# Interface mutations in a minibinder designed against a RelE/StbE family toxin

The target was a type II toxin-antitoxin system mRNA interferase toxin of the RelE/StbE family, from unclassified Candidatus Micrarchaeota.

Target sequence: MSEYSLEFALGWESCFEKLDKGIRERVWKKIQQLKVLPHSRHLRQGFDFFVSEVGQYRIAYKVDEQRKVKVVHFVGDHKEYDKWLGL

Starting binder sequence: SEEEERRRMEAAVRILGNQLAMLAAMGYKKASEQLRAEAEAIMNDPRATAADLMRFLRKYYNKYLQ

A model of the two together, with the target as the first chain:
Amino acid sequence: MSEYSLEFALGWESCFEKLDKGIRERVWKKIQQLKVLPHSRHLRQGFDFFVSEVGQYRIAYKVDEQRKVKVVHFVGDHKEYDKWLGL
Amino acid sequence: SEEEERRRMEAAVRILGNQLAMLAAMGYKKASEQLRAEAEAIMNDPRATAADLMRFLRKYYNKYLQ
């Protein structure tokens, strides 16, 4: 019983719609896998996000253990990811 | 109360985010842009409440997404 539901933060759809059409299916498939995968690496330095990867792209999410939900906040390449973090 | 209204608005915004994600995953960019614009108009109306946004989102889901 380790399956999680998915939710998507407001604004995530804009990140997804910026992706090249050729990568969207791979990204979406990876996001669906989050329902059953162990939590990925957790960011440090005060960021409360887990990060999963598809090639050069990063998927950032939070975990609500009480509700068994992974809330997807962001997807983007290295450049967009650094900008989203404020680096 | 003000706190209760805030919590209701946060719940409505979560539902909006999920509906937008469904449209984006389907490749319906124009529809997702239109849904966001309509929802934001409600959110920016000082007379509107979380109940108004929920009513709109429920109608949208029933008409286009179920």

All structures and effects on binding were computed from models of the complex, not measured.

## 1. A24G

A24G, in binder helix 1, scored far below the starting design, which served as the initial reference. A24 had rested against target E13 and E17, whereas the variant could not be placed reliably. Glycine removes the contacting methyl group and tends to loosen helices, and either effect may have contributed.

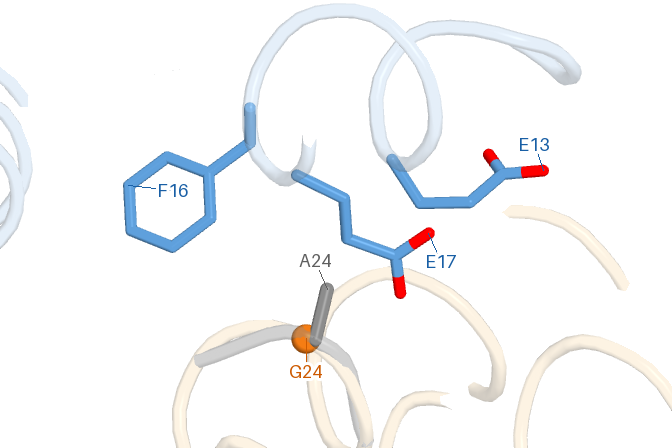
A24G overlaid on the reference pose near target E13, F16 and E17, with the old side chain gray, the new one orange and target residues blue. Here and below, any dashes link polar atoms that lie close in one sampled model; the discussion ignores those that don't recur across predictions.

## 2. G17F

Predicted affinity fell sharply with G17F in helix 1. Binder G17 had only grazed target F8, and no convincing binding mode emerged with phenylalanine. The helix probably lay too close to the target here to admit a ring.

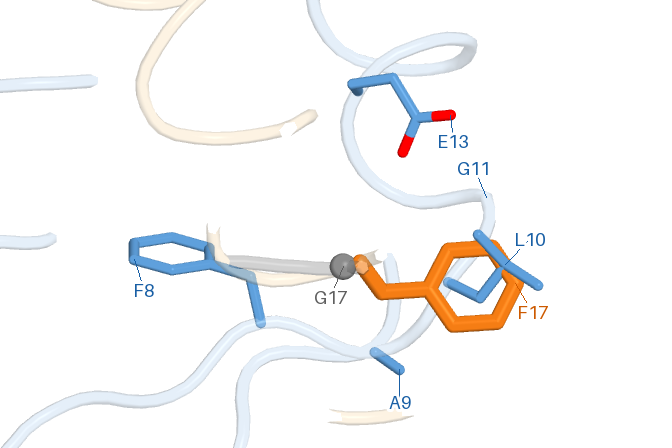
G17F superimposed on the reference pose, beside target F8, A9, L10, G11 and E13.

## 3. L20N

The helix 1 mutation L20N had a strongly negative predicted effect. Leucine had lain against target E13, and the modelled complex became uncertain without it. A shorter, polar asparagine may be a poor partner for the nonpolar stem of that glutamate.

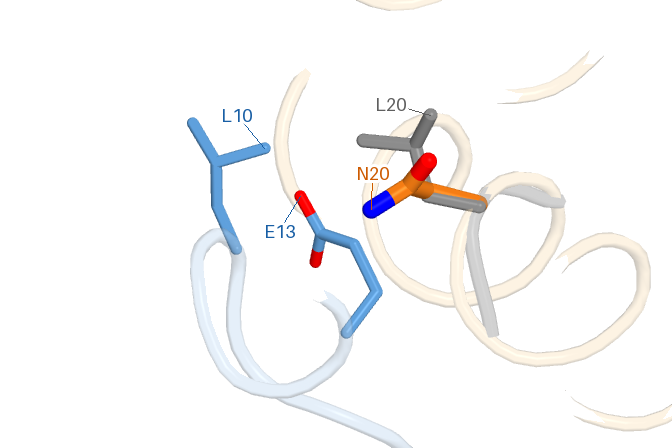
L20N overlaid on the reference pose, with target L10 and E13.

## 4. G17F and R36Q

Together, G17F and R36Q greatly underperformed the reference in silico. Glutamine removed the charge with which R36, in binder helix 2, had formed a salt bridge to target E13, and the variant had no dependable placement. Because G17F alone had a similar outcome, the cost of R36Q remained unknown.

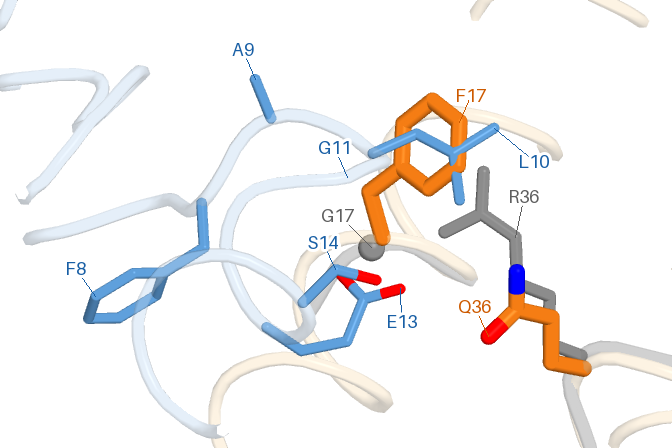
G17F and R36Q superimposed on the reference pose, near target F8, L10, E13 and S14.

## 5. K29F

Predicted affinity rose sharply with K29F in helix 2, and this variant became the reference. Lysine had contacted only target E17, whereas phenylalanine also reached F16 and R24. The broad ring plausibly suited a patch formed by an aromatic residue and the aliphatic parts of charged side chains.

The gain came despite other changes around target E17, which lost its contact with binder A24 and its hydrogen bond with binder S32, and now lay near the like-charged binder E33.

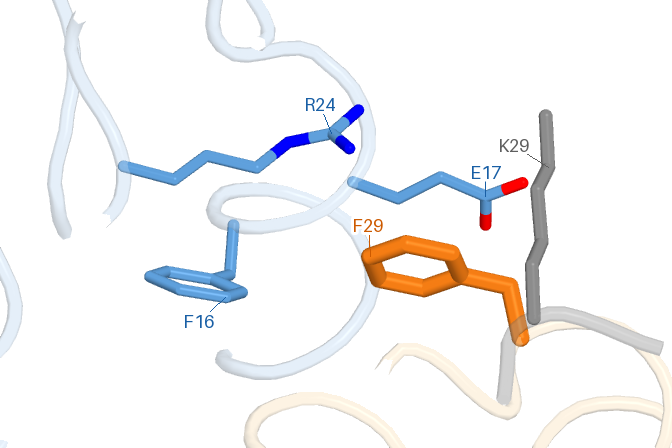
K29F with target F16, E17 and R24.

## 6. R14H and L20N

The helix 1 pair R14H and L20N scored far below the new reference. Binder R14 had sat near the similarly charged target R67, and L20 against target E13, but the variant yielded no trustworthy arrangement. L20N could have accounted for the loss, as in variant 3, leaving the effect of histidine unresolved.

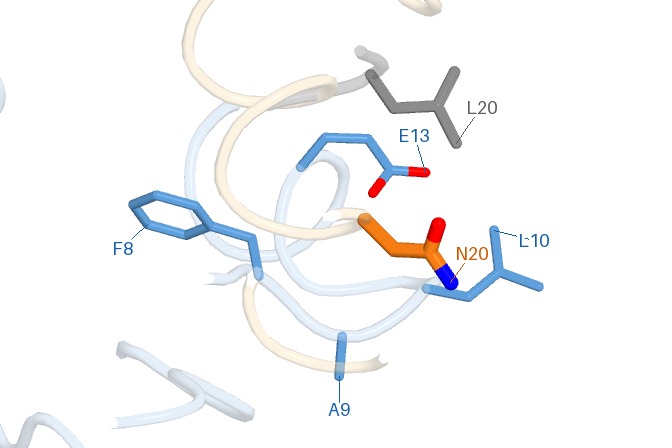
L20N laid onto the reference pose, alongside target F8, A9, L10 and E13.

## 7. G17S and F29Y

Combining G17S with F29Y was predicted to destabilize the complex severely. Binder G17 had lightly brushed target F8 and L10, while F29 met target F16, E17 and R24. The variant's contacts could not be assigned reliably. Serine may have crowded a close approach, or the tyrosine hydroxyl may have fitted poorly, but neither mutation was tested alone.

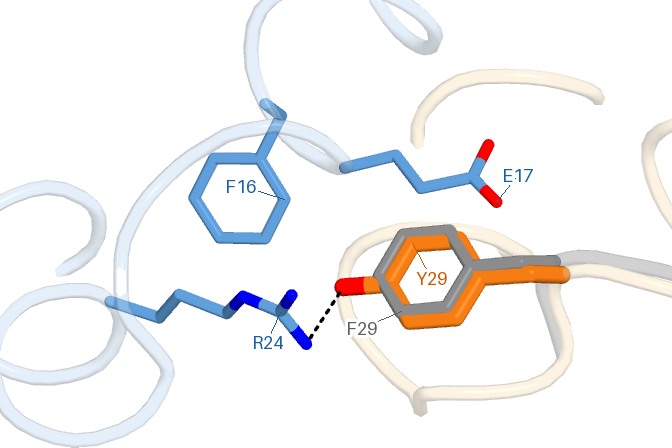
F29Y beside target F16, E17 and R24.

## 8. N18R

With N18R in helix 1, predicted affinity dropped steeply. Asparagine had contacted target E7 and hydrogen-bonded to the backbone of F8, in a target strand. Arginine left the binder without a well-defined position, suggesting that a short amide suited this backbone contact better than a long, charged side chain.

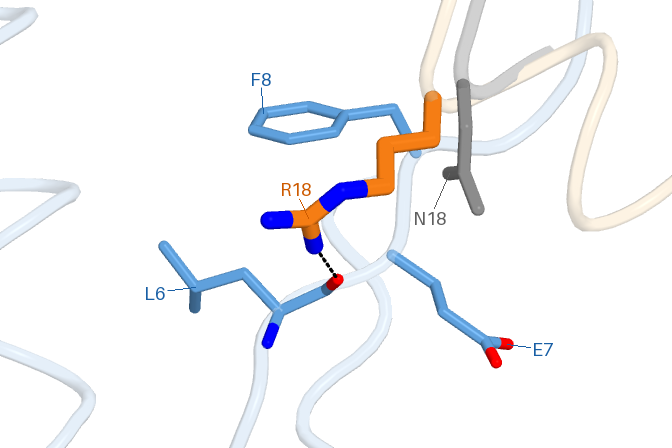
N18R with target L6, E7 and F8.

## 9. A24V and R36K

The variant carrying A24V and R36K outperformed the reference in silico and replaced it. Valine kept alanine's contact with target E13 and extended to W12 and F16, although binder F29 no longer touched target F16. Lysine preserved the salt bridge to target E13 but gave up arginine's contact with target L10. Added nonpolar contact may have helped, though neither mutation could be credited separately.

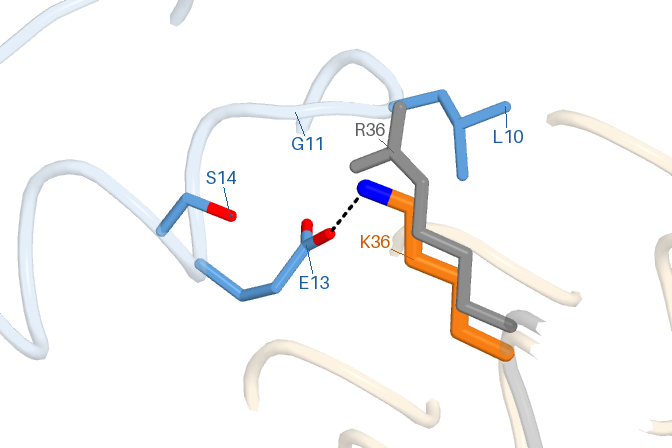
R36K near target L10, G11, E13 and S14.

## 10. E33R and K36R

Predicted affinity was essentially unchanged by E33R and K36R in helix 2, so the reference was retained. R33 turned a like-charge pairing with target E17 into a salt bridge, and R36 regained target L10 while still pairing with E13. These apparently favorable contacts did not explain the neutral result.

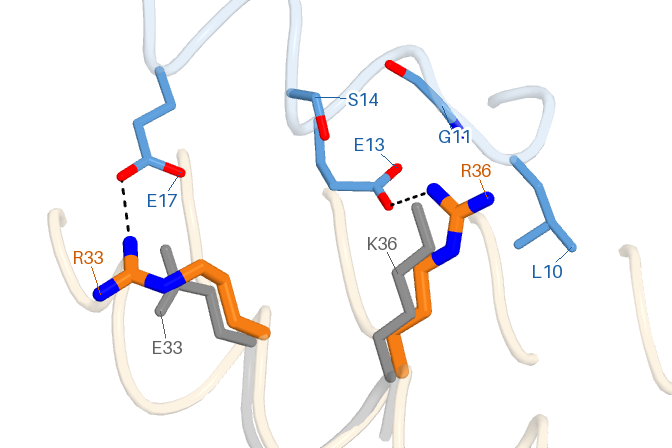
E33R and K36R with target L10, E13, S14 and E17.

## 11. E33G and K36R

The predicted effect of E33G with K36R was strongly negative. Glycine removed the negative charge near target E17 but made no lasting contact, while R36 maintained the salt bridge to target E13. This design differed from variant 10 only at position 33, implicating glycine, which cannot pair with target E17 and may have weakened helix 2.

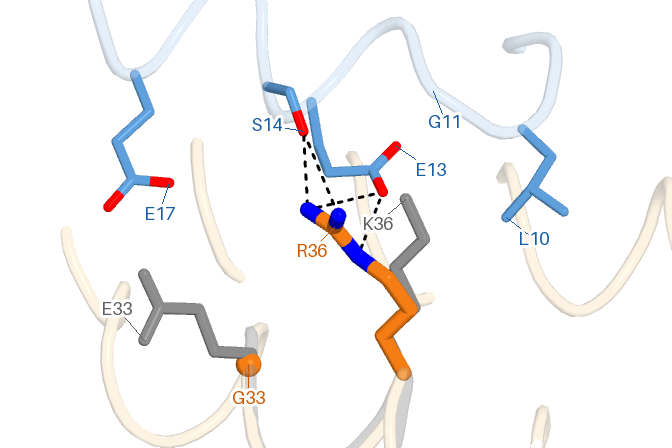
E33G and K36R near target L10, E13, S14 and E17.

## 12. Q19I and E33R

Q19I combined with E33R scored far below the reference. R33 again paired with target E17, and binder V24 exchanged its contact with target W12 for one with E17. Position 19, in helix 1, made no persistent target contact as either residue, so the contacts offered no clear explanation for so large a loss.

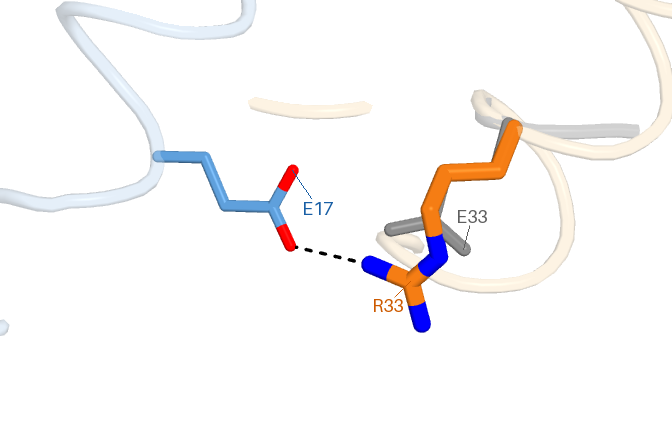
E33R beside target E17.

## 13. V24A and E33R

Introduced together, V24A and E33R were predicted to stabilize the complex, and the variant became the reference. R33 replaced the like-charge pairing at target E17 with a salt bridge. Alanine kept target E13 but withdrew from W12 and F16, binder F29 recovered target F16, and binder R14 lost a salt bridge to target E7. The smaller residue at 24 may have let F29 settle better in this setting, but the contributions were not separated.

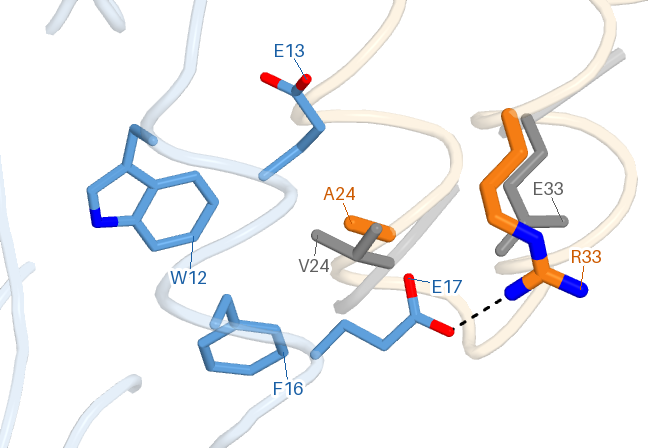
V24A and E33R with target W12, E13, F16 and E17.

## 14. R14K and R33H

R14K with R33H underperformed the new reference in silico. Lysine left a positive charge near target R67, while histidine made a hydrogen bond to target E17 in place of the salt bridge. Weaker attraction from the mostly neutral histidine was a plausible cause, although R14K could also have contributed.

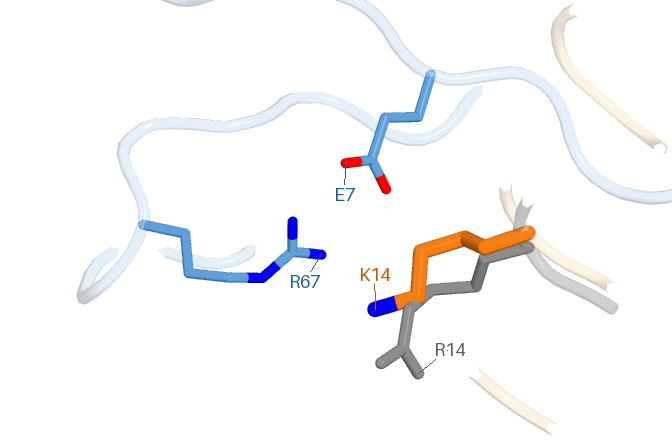
R14K with target E7 and R67.

## 15. N18W and F29S

A large fall in predicted affinity followed N18W and F29S. Tryptophan leaned against target F8 but lost the backbone hydrogen bond and the contact with E7. Serine touched and hydrogen-bonded to target E17 without reaching F16 or R24. Either loss may have mattered, and new contacts from binder R14 to target E7 and R67, including a salt bridge to E7, did not compensate.

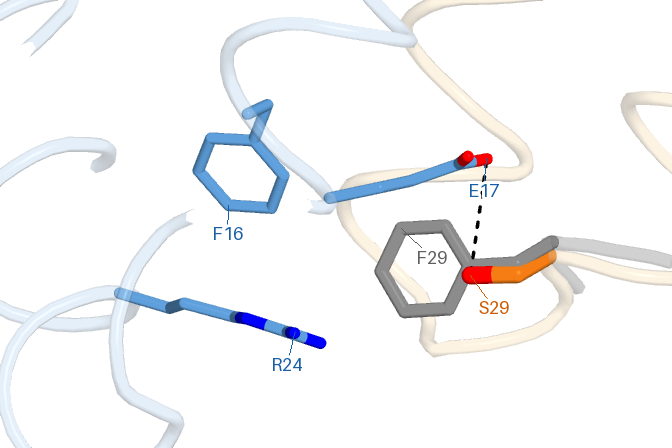
F29S near target F16, E17 and R24.

## 16. A21L

A21L in helix 1 was predicted to destabilize the complex greatly. Alanine had nestled against target F8 and W12, whereas leucine gave no credible bound arrangement. The space beside these aromatic residues probably accommodated a methyl group but not a larger, branched side chain.

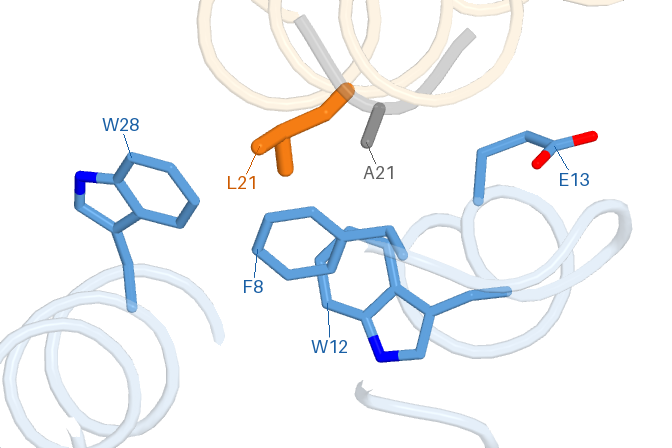
A21L among target F8, W12, E13 and W28.

## 17. R33M

The helix 2 mutation R33M scored far below the reference. The salt bridge to target E17 disappeared and methionine formed no stable target contact, although binder R14 regained its salt bridge to target E7. Since methionine is also long and suits helices, the result pointed to the importance of arginine's charged end.

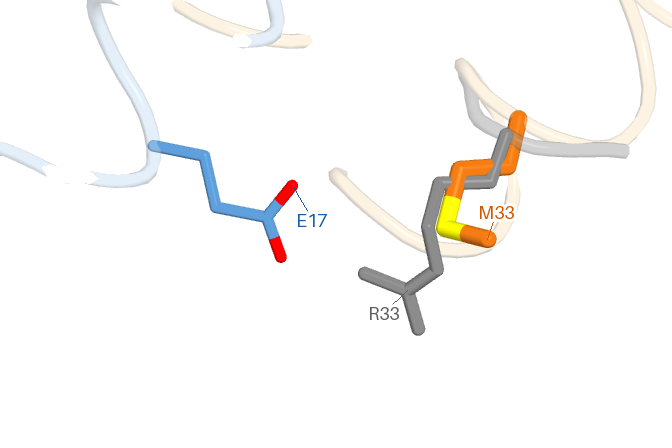
R33M beside target E17.

## Final design and target preferences

Variant 13 was the best design overall. It carried K29F, E33R and R36K, scored far above the starting design and had a confidently predicted interface.

Final binder sequence: SEEEERRRMEAAVRILGNQLAMLAAMGYFKASRQLKAEAEAIMNDPRATAADLMRFLRKYYNKYLQ

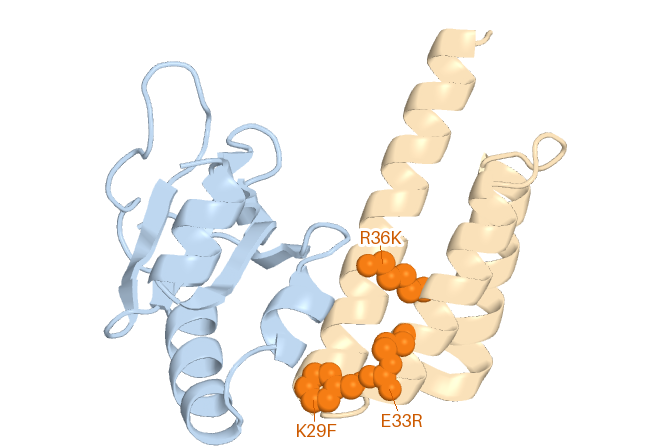
The final complex, with the target pale blue, the binder pale orange and side chains that differ from the start shown as orange spheres.

On binder helix 1, the predictions favored a close fit: glycine at 17, alanine at 21 against target F8 and W12, asparagine at 18 for the target F8 backbone, and leucine at 20 against target E13. Position 24 accepted alanine or valine, with alanine in the best combination. Binder V13 and L16 contacted target L10, and binder A25 met target W28, but these positions were not varied.

On helix 2, the predictions favored phenylalanine at 29 across target F16, E17 and R24, and arginine at 33 opposite target E17. Either lysine or arginine at 36 paired with target E13. The models argued against bulky residues at 17 or 21, glycine at 24, asparagine at 20, arginine at 18 and loss of the positive charge at 33.